# A nanobody meets the basic face of ribosomal protein L21e

One lysine stands out on this surface of 50S ribosomal protein L21e, from a Candidatus Woesearchaeota archaeon. It projects from a beta strand into the middle of the binding site, where several side chains of our starting design, a 118-residue nanobody, gather around it. More basic residues and a few hydrophobic ones lie nearby. The structures and binding outcomes here are all computational predictions, and none has been measured in an experiment.

Target sequence: MAKRILRKGRIFRVTRDPKTKTIRGSLKAFPSGAEIEFVPVSNKVFEQYDEVLFALTKGDDMGRNKKAVIVKKVKQGRKR

Starting nanobody: QVQLVETGGGLVQPGGSLKLSCAASGSTSSIDQMGWYRQAPGKQRELVATMYDGDRIYSEDSVKGRFTISRDNAKNTVYLQMNSLKPEDTAVYYCNADVGSGSNPEYWGQGTQVTVSS

In silico complex, binder last:
Amino acid sequence: MAKRILRKGRIFRVTRDPKTKTIRGSLKAFPSGAEIEFVPVSNKVFEQYDEVLFALTKGDDMGRNKKAVIVKKVKQGRKR
Amino acid sequence: QVQLVETGGGLVQPGGSLKLSCAASGSTSSIDQMGWYRQAPGKQRELVATMYDGDRIYSEDSVKGRFTISRDNAKNTVYLQMNSLKPEDTAVYYCNADVGSGSNPEYWGQGTQVTVSS
């Protein structure tokens, strides 16, 4: 049974749809710094620079175009 | 709907051990993850360890090998066994629980103080 591997990253780009309250964007994975689009999130608030745990999706049929499923906030990023 | 109660904090010498407990009550069948955060003076609250996807475990690197999260068979209580404690582990430790629908709402305990000092 395959174990889901959790990785760390930091929220980089964030946009929120005010109608659906869906958050879309990307994170940068630690330590590589690779930018990965995350699966849209509803009913939760993430801000730029928040550190998060995420898992990678399977991707397409060839294992490409993986996205990040955010699992949990590790710590809050920059404050106002 | 979920109440979390932490116990086990205290004052301990460097190199010592403590075991924290968090008992959940209420609508516990909806809980997706349970784990521990901590907040040291002047720092932001940060994740220490969490149990997810049933019995899978994540621990931050700073505590890996020293802290162990576990659960009893009833799955309503999680523990944090803290060994080889260092002064930098001094913080208020909070139990946290997330419910399944995207971790919202989440629940927090009142916190328990851990002080590692000579």

Residues are numbered sequentially along each chain, with no antibody numbering scheme. The central lysine is the target's Lys72. The nanobody's framework runs along that strand as far as Lys75, while its second binding loop, CDR2, meets the target's N-terminal stretch around Lys3, Arg4 and Leu6.

Each variant carries one new mutation in the nanobody and is compared with the reference, the best design up to that point.

## CDR2 and the surroundings of Lys72

We begin with Gly54Asp, in CDR2, where the glycine has no steady contact with the target. The variant ranks worse, and its position on the target becomes uncertain. No lost contact explains this. Glycine can adopt backbone angles that are difficult for other residues, so the loop may need it to make its turn.

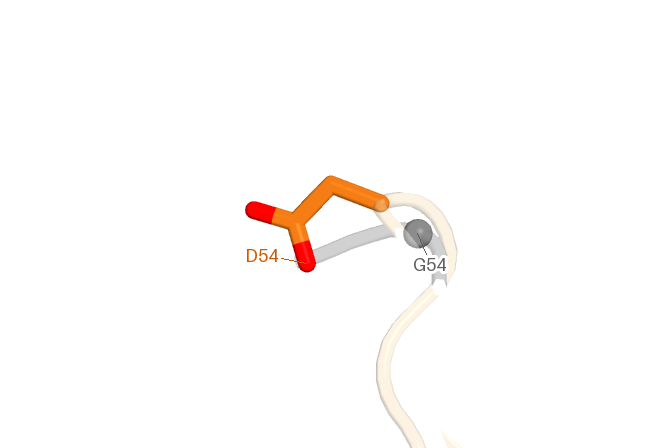
Gly54Asp overlaid on the reference pose, with no target residue close enough to draw; in the close-ups, the old side chain is gray, the new one orange and target residues blue. Each close-up shows one of several predicted models, with close polar atoms joined by dashes; some don't hold up in repeat predictions, and the text doesn't count them.

Asp98Val changes a CDR3 aspartate that forms a salt bridge with the target's Lys72. Predicted binding drops sharply, and no reliable docking arrangement emerges. Valine is close to aspartate in size but carries no charge, so it probably leaves the lysine's amino group short of a partner.

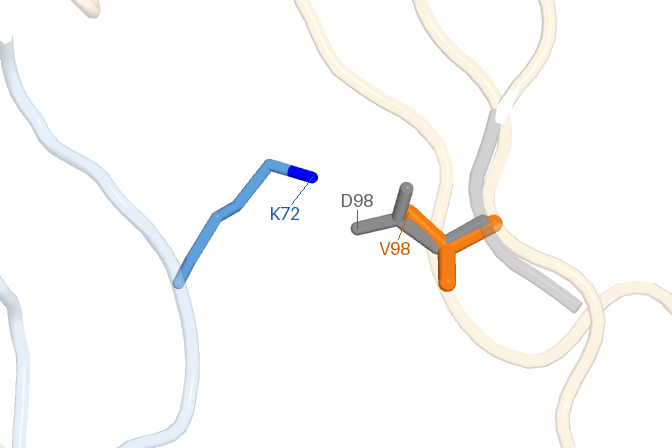
Asp98Val overlaid on the reference pose, beside the target's Lys72.

In CDR2, Tyr52 hydrogen-bonds to the backbone of the target's Arg4 and rests against Leu6. Replacing it through Tyr52Asn gives a variant that ranks worse, with a poorly defined complex. Asparagine can make hydrogen bonds, but it likely has neither the reach nor the broad nonpolar face to stand in for the ring.

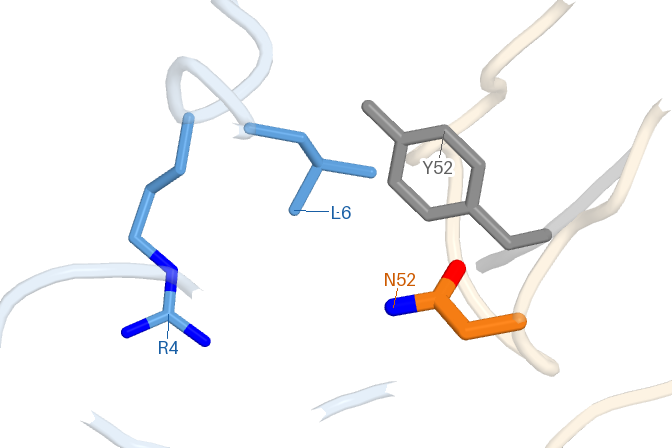
Tyr52Asn with the target's Arg4 and Leu6.

Tyr52Ala trims the same side chain, the one touching Arg4 and Leu6, to a methyl group. This too is predicted to diminish binding, and the placement is again doubtful. With a polar and a nonpolar replacement both falling short, the size and shape of tyrosine seem to be what this spot uses.

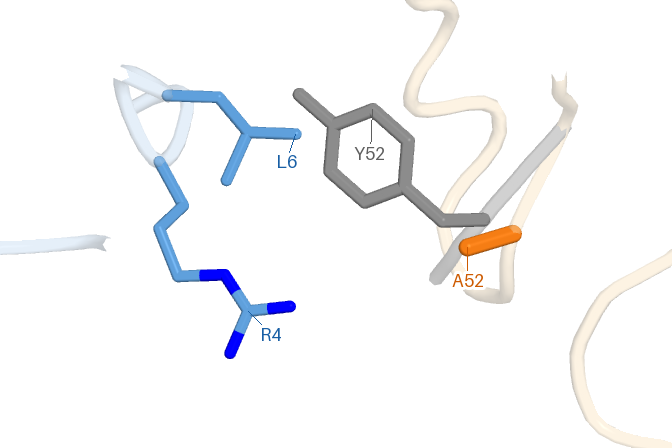
Tyr52Ala overlaid on the reference pose, near the target's Arg4 and Leu6.

Back in CDR3, Asp98Leu exchanges the salt-bridge partner of Lys72 for a longer hydrocarbon. It ranks far worse, and the model cannot settle on a complex. Leucine could in principle lie along the lysine's carbon chain, but any such contact apparently fails to replace the charge pair.

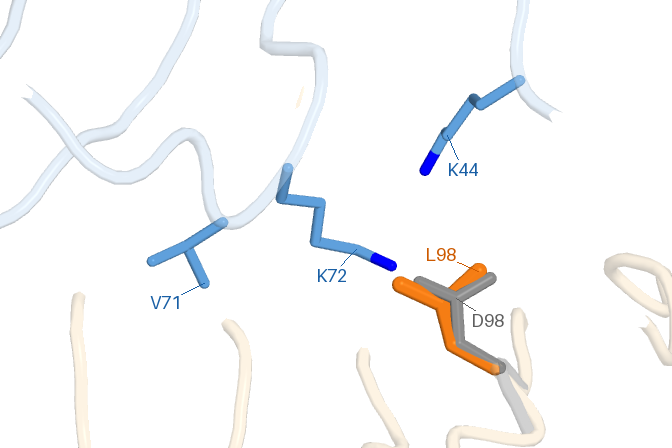
Asp98Leu overlaid on the reference pose, with the target's Lys44, Val71 and Lys72.

Asp98Gln puts a polar, neutral amide where the carboxylate meets Lys72. The predicted loss of binding is large, with no trustworthy pose to inspect. Glutamine can accept a hydrogen bond from lysine, so polarity alone looks insufficient, although its extra length may also count against it.

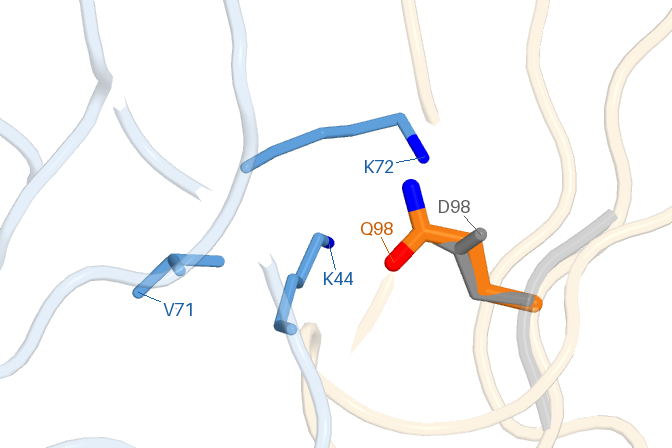
Asp98Gln overlaid on the reference pose, with the target's Lys44, Val71 and Lys72.

Thr50, at the base of CDR2, also lies against the target's Lys72, and Thr50Arg makes it long and positively charged. The variant falls far behind the reference and has no well-defined position on the target. Crowding and repulsion next to the lysine are both plausible causes, and this mutation cannot separate them.

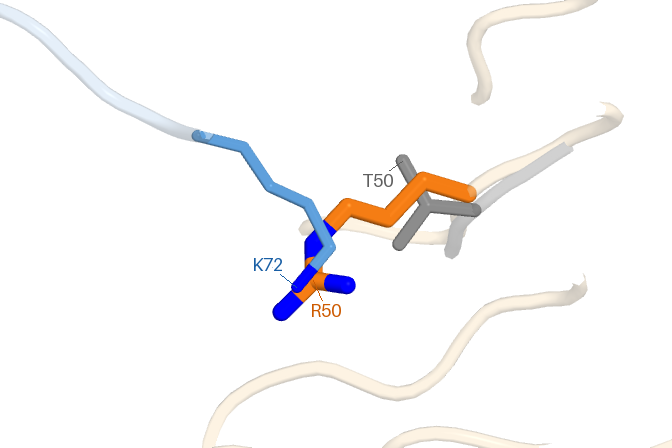
Thr50Arg overlaid on the reference pose, next to the target's Lys72.

Farther along CDR2, Arg56 leans against the target's Lys3, and Arg56Phe swaps it for an uncharged ring. The result ranks worse, and the docking becomes uncertain. Removing a positive charge beside a lysine might sound helpful, but arginine's flexibility and hydrogen-bonding groups may suit this polar loop better than a rigid hydrophobe does.

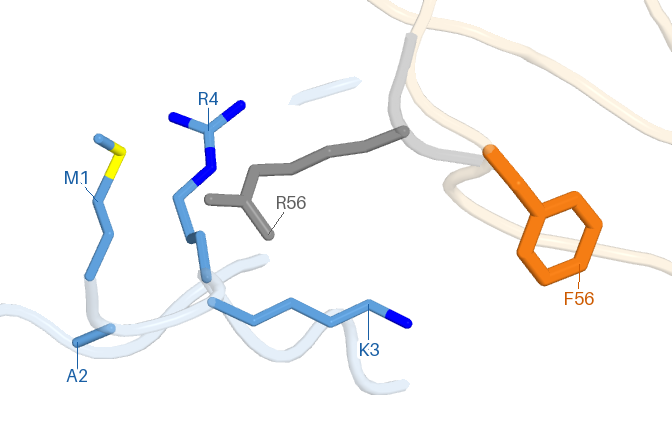
Arg56Phe overlaid on the reference pose, near the target's Met1, Ala2, Lys3 and Arg4.

Asp98Trp offers Lys72 a large aromatic ring in place of its salt bridge. This variant ranks far worse, again without a dependable pose. Aromatic rings can attract cations, but here that does not appear to make up for the missing acid, and the bulk may be hard to fit. The starting design is still the reference.

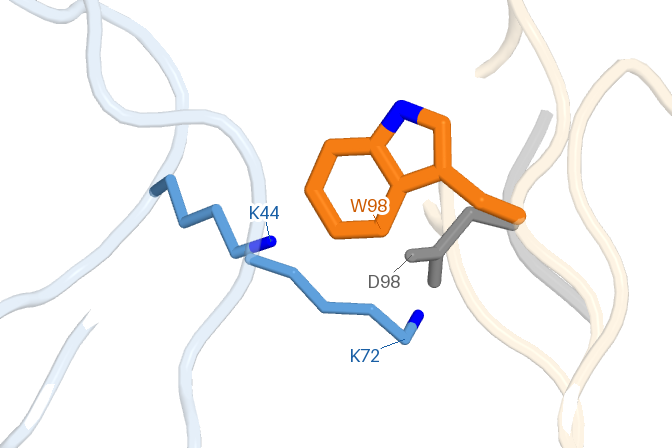
Asp98Trp overlaid on the reference pose, with the target's Lys44 and Lys72.

## Around Leu6 and Arg4

The nanobody's Tyr58, in CDR2, sits against two target leucines, Leu6 and Leu53. Enlarging its ring with Tyr58Trp is predicted to boost binding, and this variant becomes the reference. Tryptophan touches the same leucines, probably covering them more fully with its wider face. Elsewhere, the framework's Gln44 gains a hydrogen bond to the backbone of the target's Gln76, so a small adjustment of the whole interface may contribute.

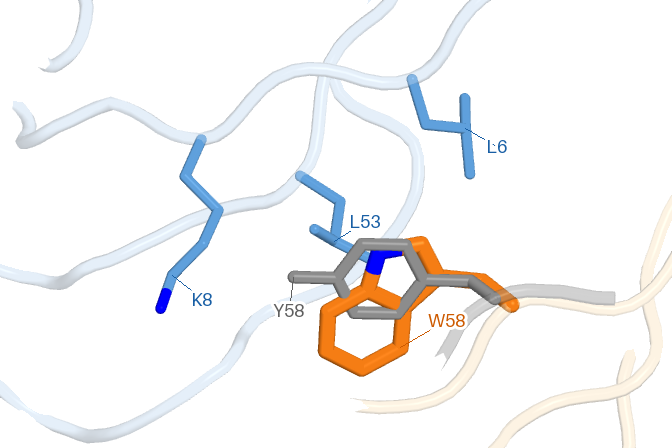
Tyr58Trp with the target's Leu6, Lys8 and Leu53.

In this reference, Gln33 of CDR1 hydrogen-bonds to the backbone of the target's Val71. Gln33Phe replaces its amide with an aromatic ring. The variant ranks better and is carried forward, together with Trp58.

Phe33 nestles against the target's Leu6, Val71 and Lys72. The nonpolar surface of that group, which includes the lysine's carbon chain, seems to reward a ring more than a hydrogen bond. Other contacts appear too: the nanobody's Asp32 forms a salt bridge with Arg4, its Asp53 touches Lys3, and its Gln44 rests against Gln76.

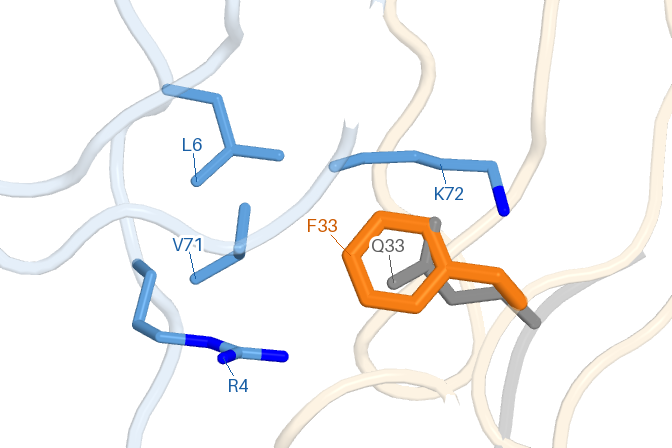
Gln33Phe with the earlier nanobody overlaid on the new pose, among the target's Arg4, Leu6, Val71 and Lys72.

Asp53, in CDR2, now lies against the target's Lys3 and Arg4, with both a salt bridge to Arg4 and a hydrogen bond to its backbone. Asp53Asn keeps the shape and removes the charge. Predicted binding falls steeply, and the complex is no longer well defined. Because the two side chains are so alike in size, the carboxylate itself is very likely what this basic stretch needs.

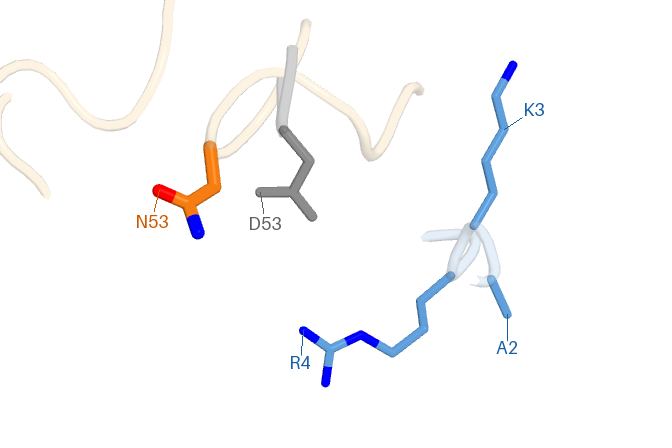
Asp53Asn with the target's Ala2, Lys3 and Arg4.

## Along CDR3

The nanobody's Asn104 only grazes the target's Asn43 and Lys44. With Asn104Arg, the ranking is essentially unchanged, so the reference keeps its asparagine. The arginine just brushes Asn43. At this margin of the interface, a long charged side chain can presumably point into solvent at little cost.

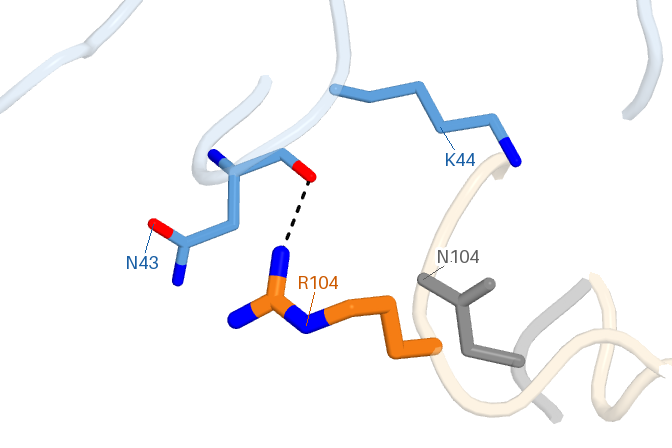
Asn104Arg near the target's Asn43 and Lys44.

Next door, Pro105Lys alters a residue with no lasting target contact. It ranks better, and Lys105 joins Phe33 and Trp58 in the reference. The lysine makes no lasting contact either, so the contacts do not explain the gain. Removing proline's constraint on the backbone could help CDR3 settle, but that is a guess.

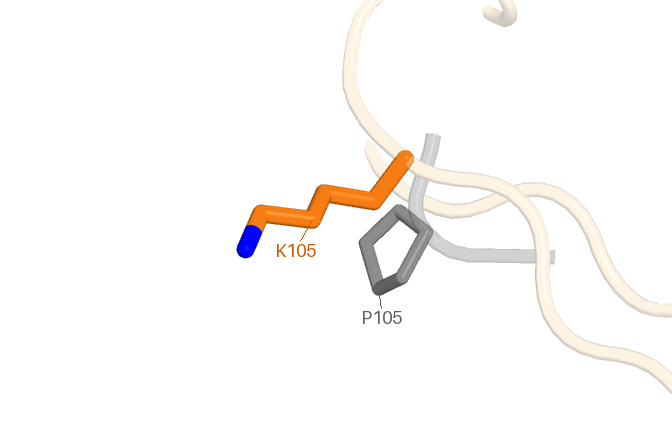
Pro105Lys, with no target residue near enough to be drawn.

Gly102Val adds a branched side chain at another CDR3 position that stays clear of the target. Predicted binding holds about level, and the mutation is not kept. Valine finds no steady partner. Unlike the glycine at position 54, this one seems to tolerate a side chain, though it gains nothing from valine.

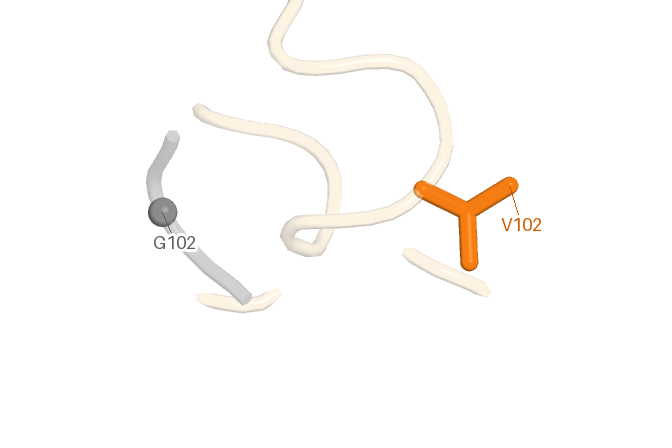
Gly102Val with the earlier nanobody overlaid on the new pose and no target residue in drawing range.

Asp98Lys reverses the charge on the residue that pairs with the target's Lys72. The variant ranks far worse, and the nanobody docks in a different way. There, Lys98 hydrogen-bonds to the backbone of the target's Ser32 and touches Gly33, outside the original site. Repulsion from Lys72 probably disfavors the old arrangement. Valine, leucine, glutamine, tryptophan and lysine all lack the negative charge, which is the simplest explanation for their shared outcome.

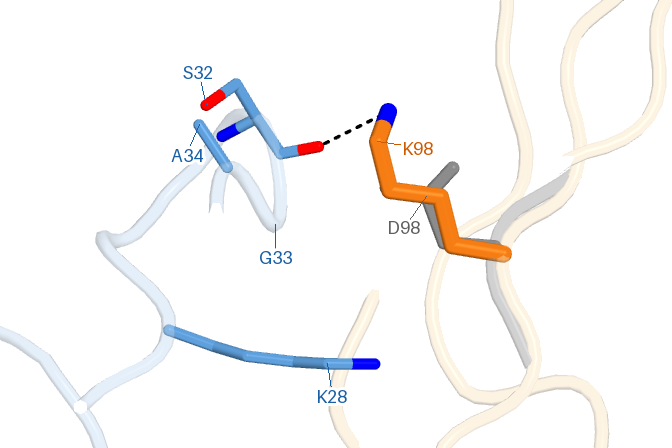
Asp98Lys with the earlier nanobody overlaid on the new pose, near the target's Lys28, Ser32, Gly33 and Ala34.

## Where CDR1 and CDR3 face the target

In the current reference, Phe33 contacts the target's Arg4, Leu6, Val71 and Lys72. Phe33Ile makes this CDR1 side chain smaller and branched while keeping it hydrophobic. The mutation is predicted to diminish binding, so phenylalanine stays.

Isoleucine makes only glancing contact with Arg4, Val71 and Lys72 and no longer reaches Leu6. The nanobody's Tyr52 gains a hydrogen bond to the Leu6 backbone, which is evidently not enough to compensate. Since phenylalanine outranks both glutamine and isoleucine, the position seems to favor a ring broad enough to span these residues.

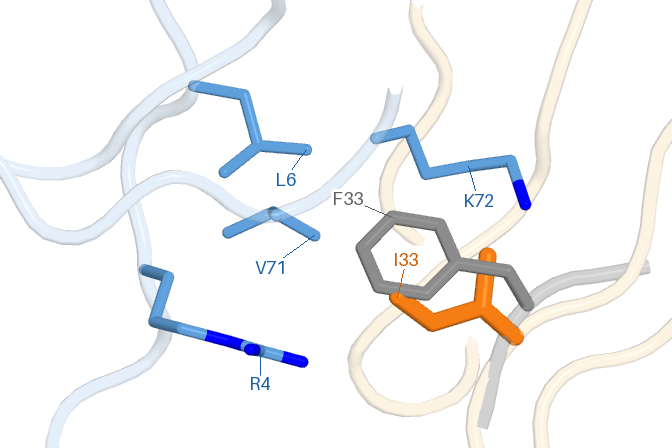
Phe33Ile with the target's Arg4, Leu6, Val71 and Lys72.

Ser103Asp places an acid in CDR3, where the serine lightly touches the target's Lys44. It ranks about the same, and the reference is unchanged. The aspartate forms no steady contact, with Lys44 or anything else. A nearby opposite charge is apparently of little use unless the loop holds the pair together.

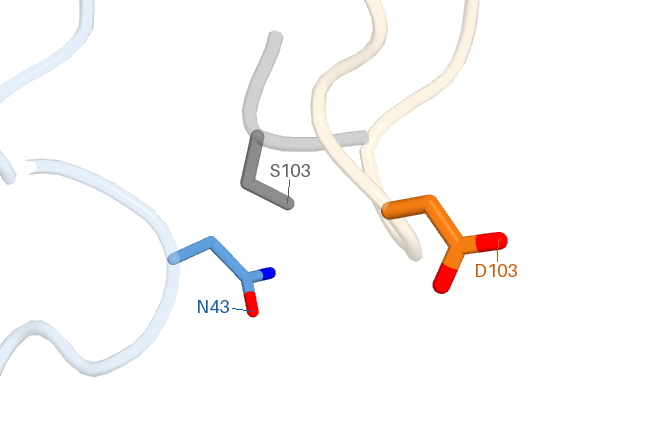
Ser103Asp with the earlier nanobody overlaid on the new pose, near the target's Asn43.

## The whole interface

The best design overall combines Gln33Phe, Tyr58Trp and Pro105Lys. It ranks far better than the starting nanobody, and its interface is modeled with confidence.

Final nanobody: QVQLVETGGGLVQPGGSLKLSCAASGSTSSIDFMGWYRQAPGKQRELVATMYDGDRIWSEDSVKGRFTISRDNAKNTVYLQMNSLKPEDTAVYYCNADVGSGSNKEYWGQGTQVTVSS

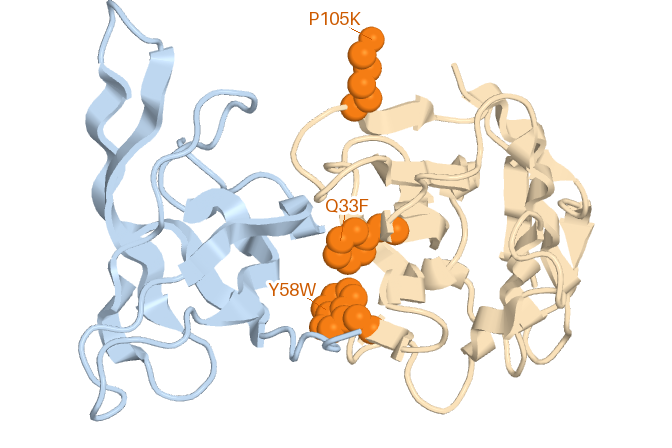
The final complex, with the target in pale blue, the nanobody in pale orange and the side chains that differ from the start as orange spheres.

The predictions favor, above all, acids placed precisely against this target's basic residues: the nanobody's Asp98 at Lys72, and its Asp53 at Arg4. Every replacement tried at either position brings a large predicted loss. In the final model, Asp32 also pairs with Arg4 and Asp55 with Lys3, though neither is tested by mutation.

Aromatic rings are favored around the target's nonpolar residues. Phe33 spans Leu6, Val71 and the long side chains of Arg4 and Lys72, while Tyr52 covers Arg4 and Leu6. Trp58 ends up against Leu53 and Val74.

Along the target's strand, the nanobody's Tyr37 and Leu47 hydrogen-bond to the backbone of Lys73 and Val74, Glu46 rests against Lys75, and Asn96 hydrogen-bonds to Lys72. These contacts are present in both the starting and final models, but their individual worth is untested.

The predictions argue against neutralizing Asp53 or Asp98, shrinking the rings at 33 and 52, putting a bulky cation at 50, or trading Arg56 for phenylalanine. They also give no support to adding acids indiscriminately: aspartate ranks worse at 54 and makes no difference at 103, while lysine is favored at 105. Positions 102 to 104 appear tolerant. What the models favor on this target is negative charge where it can form a steady salt bridge, with broad rings covering the nonpolar surface alongside.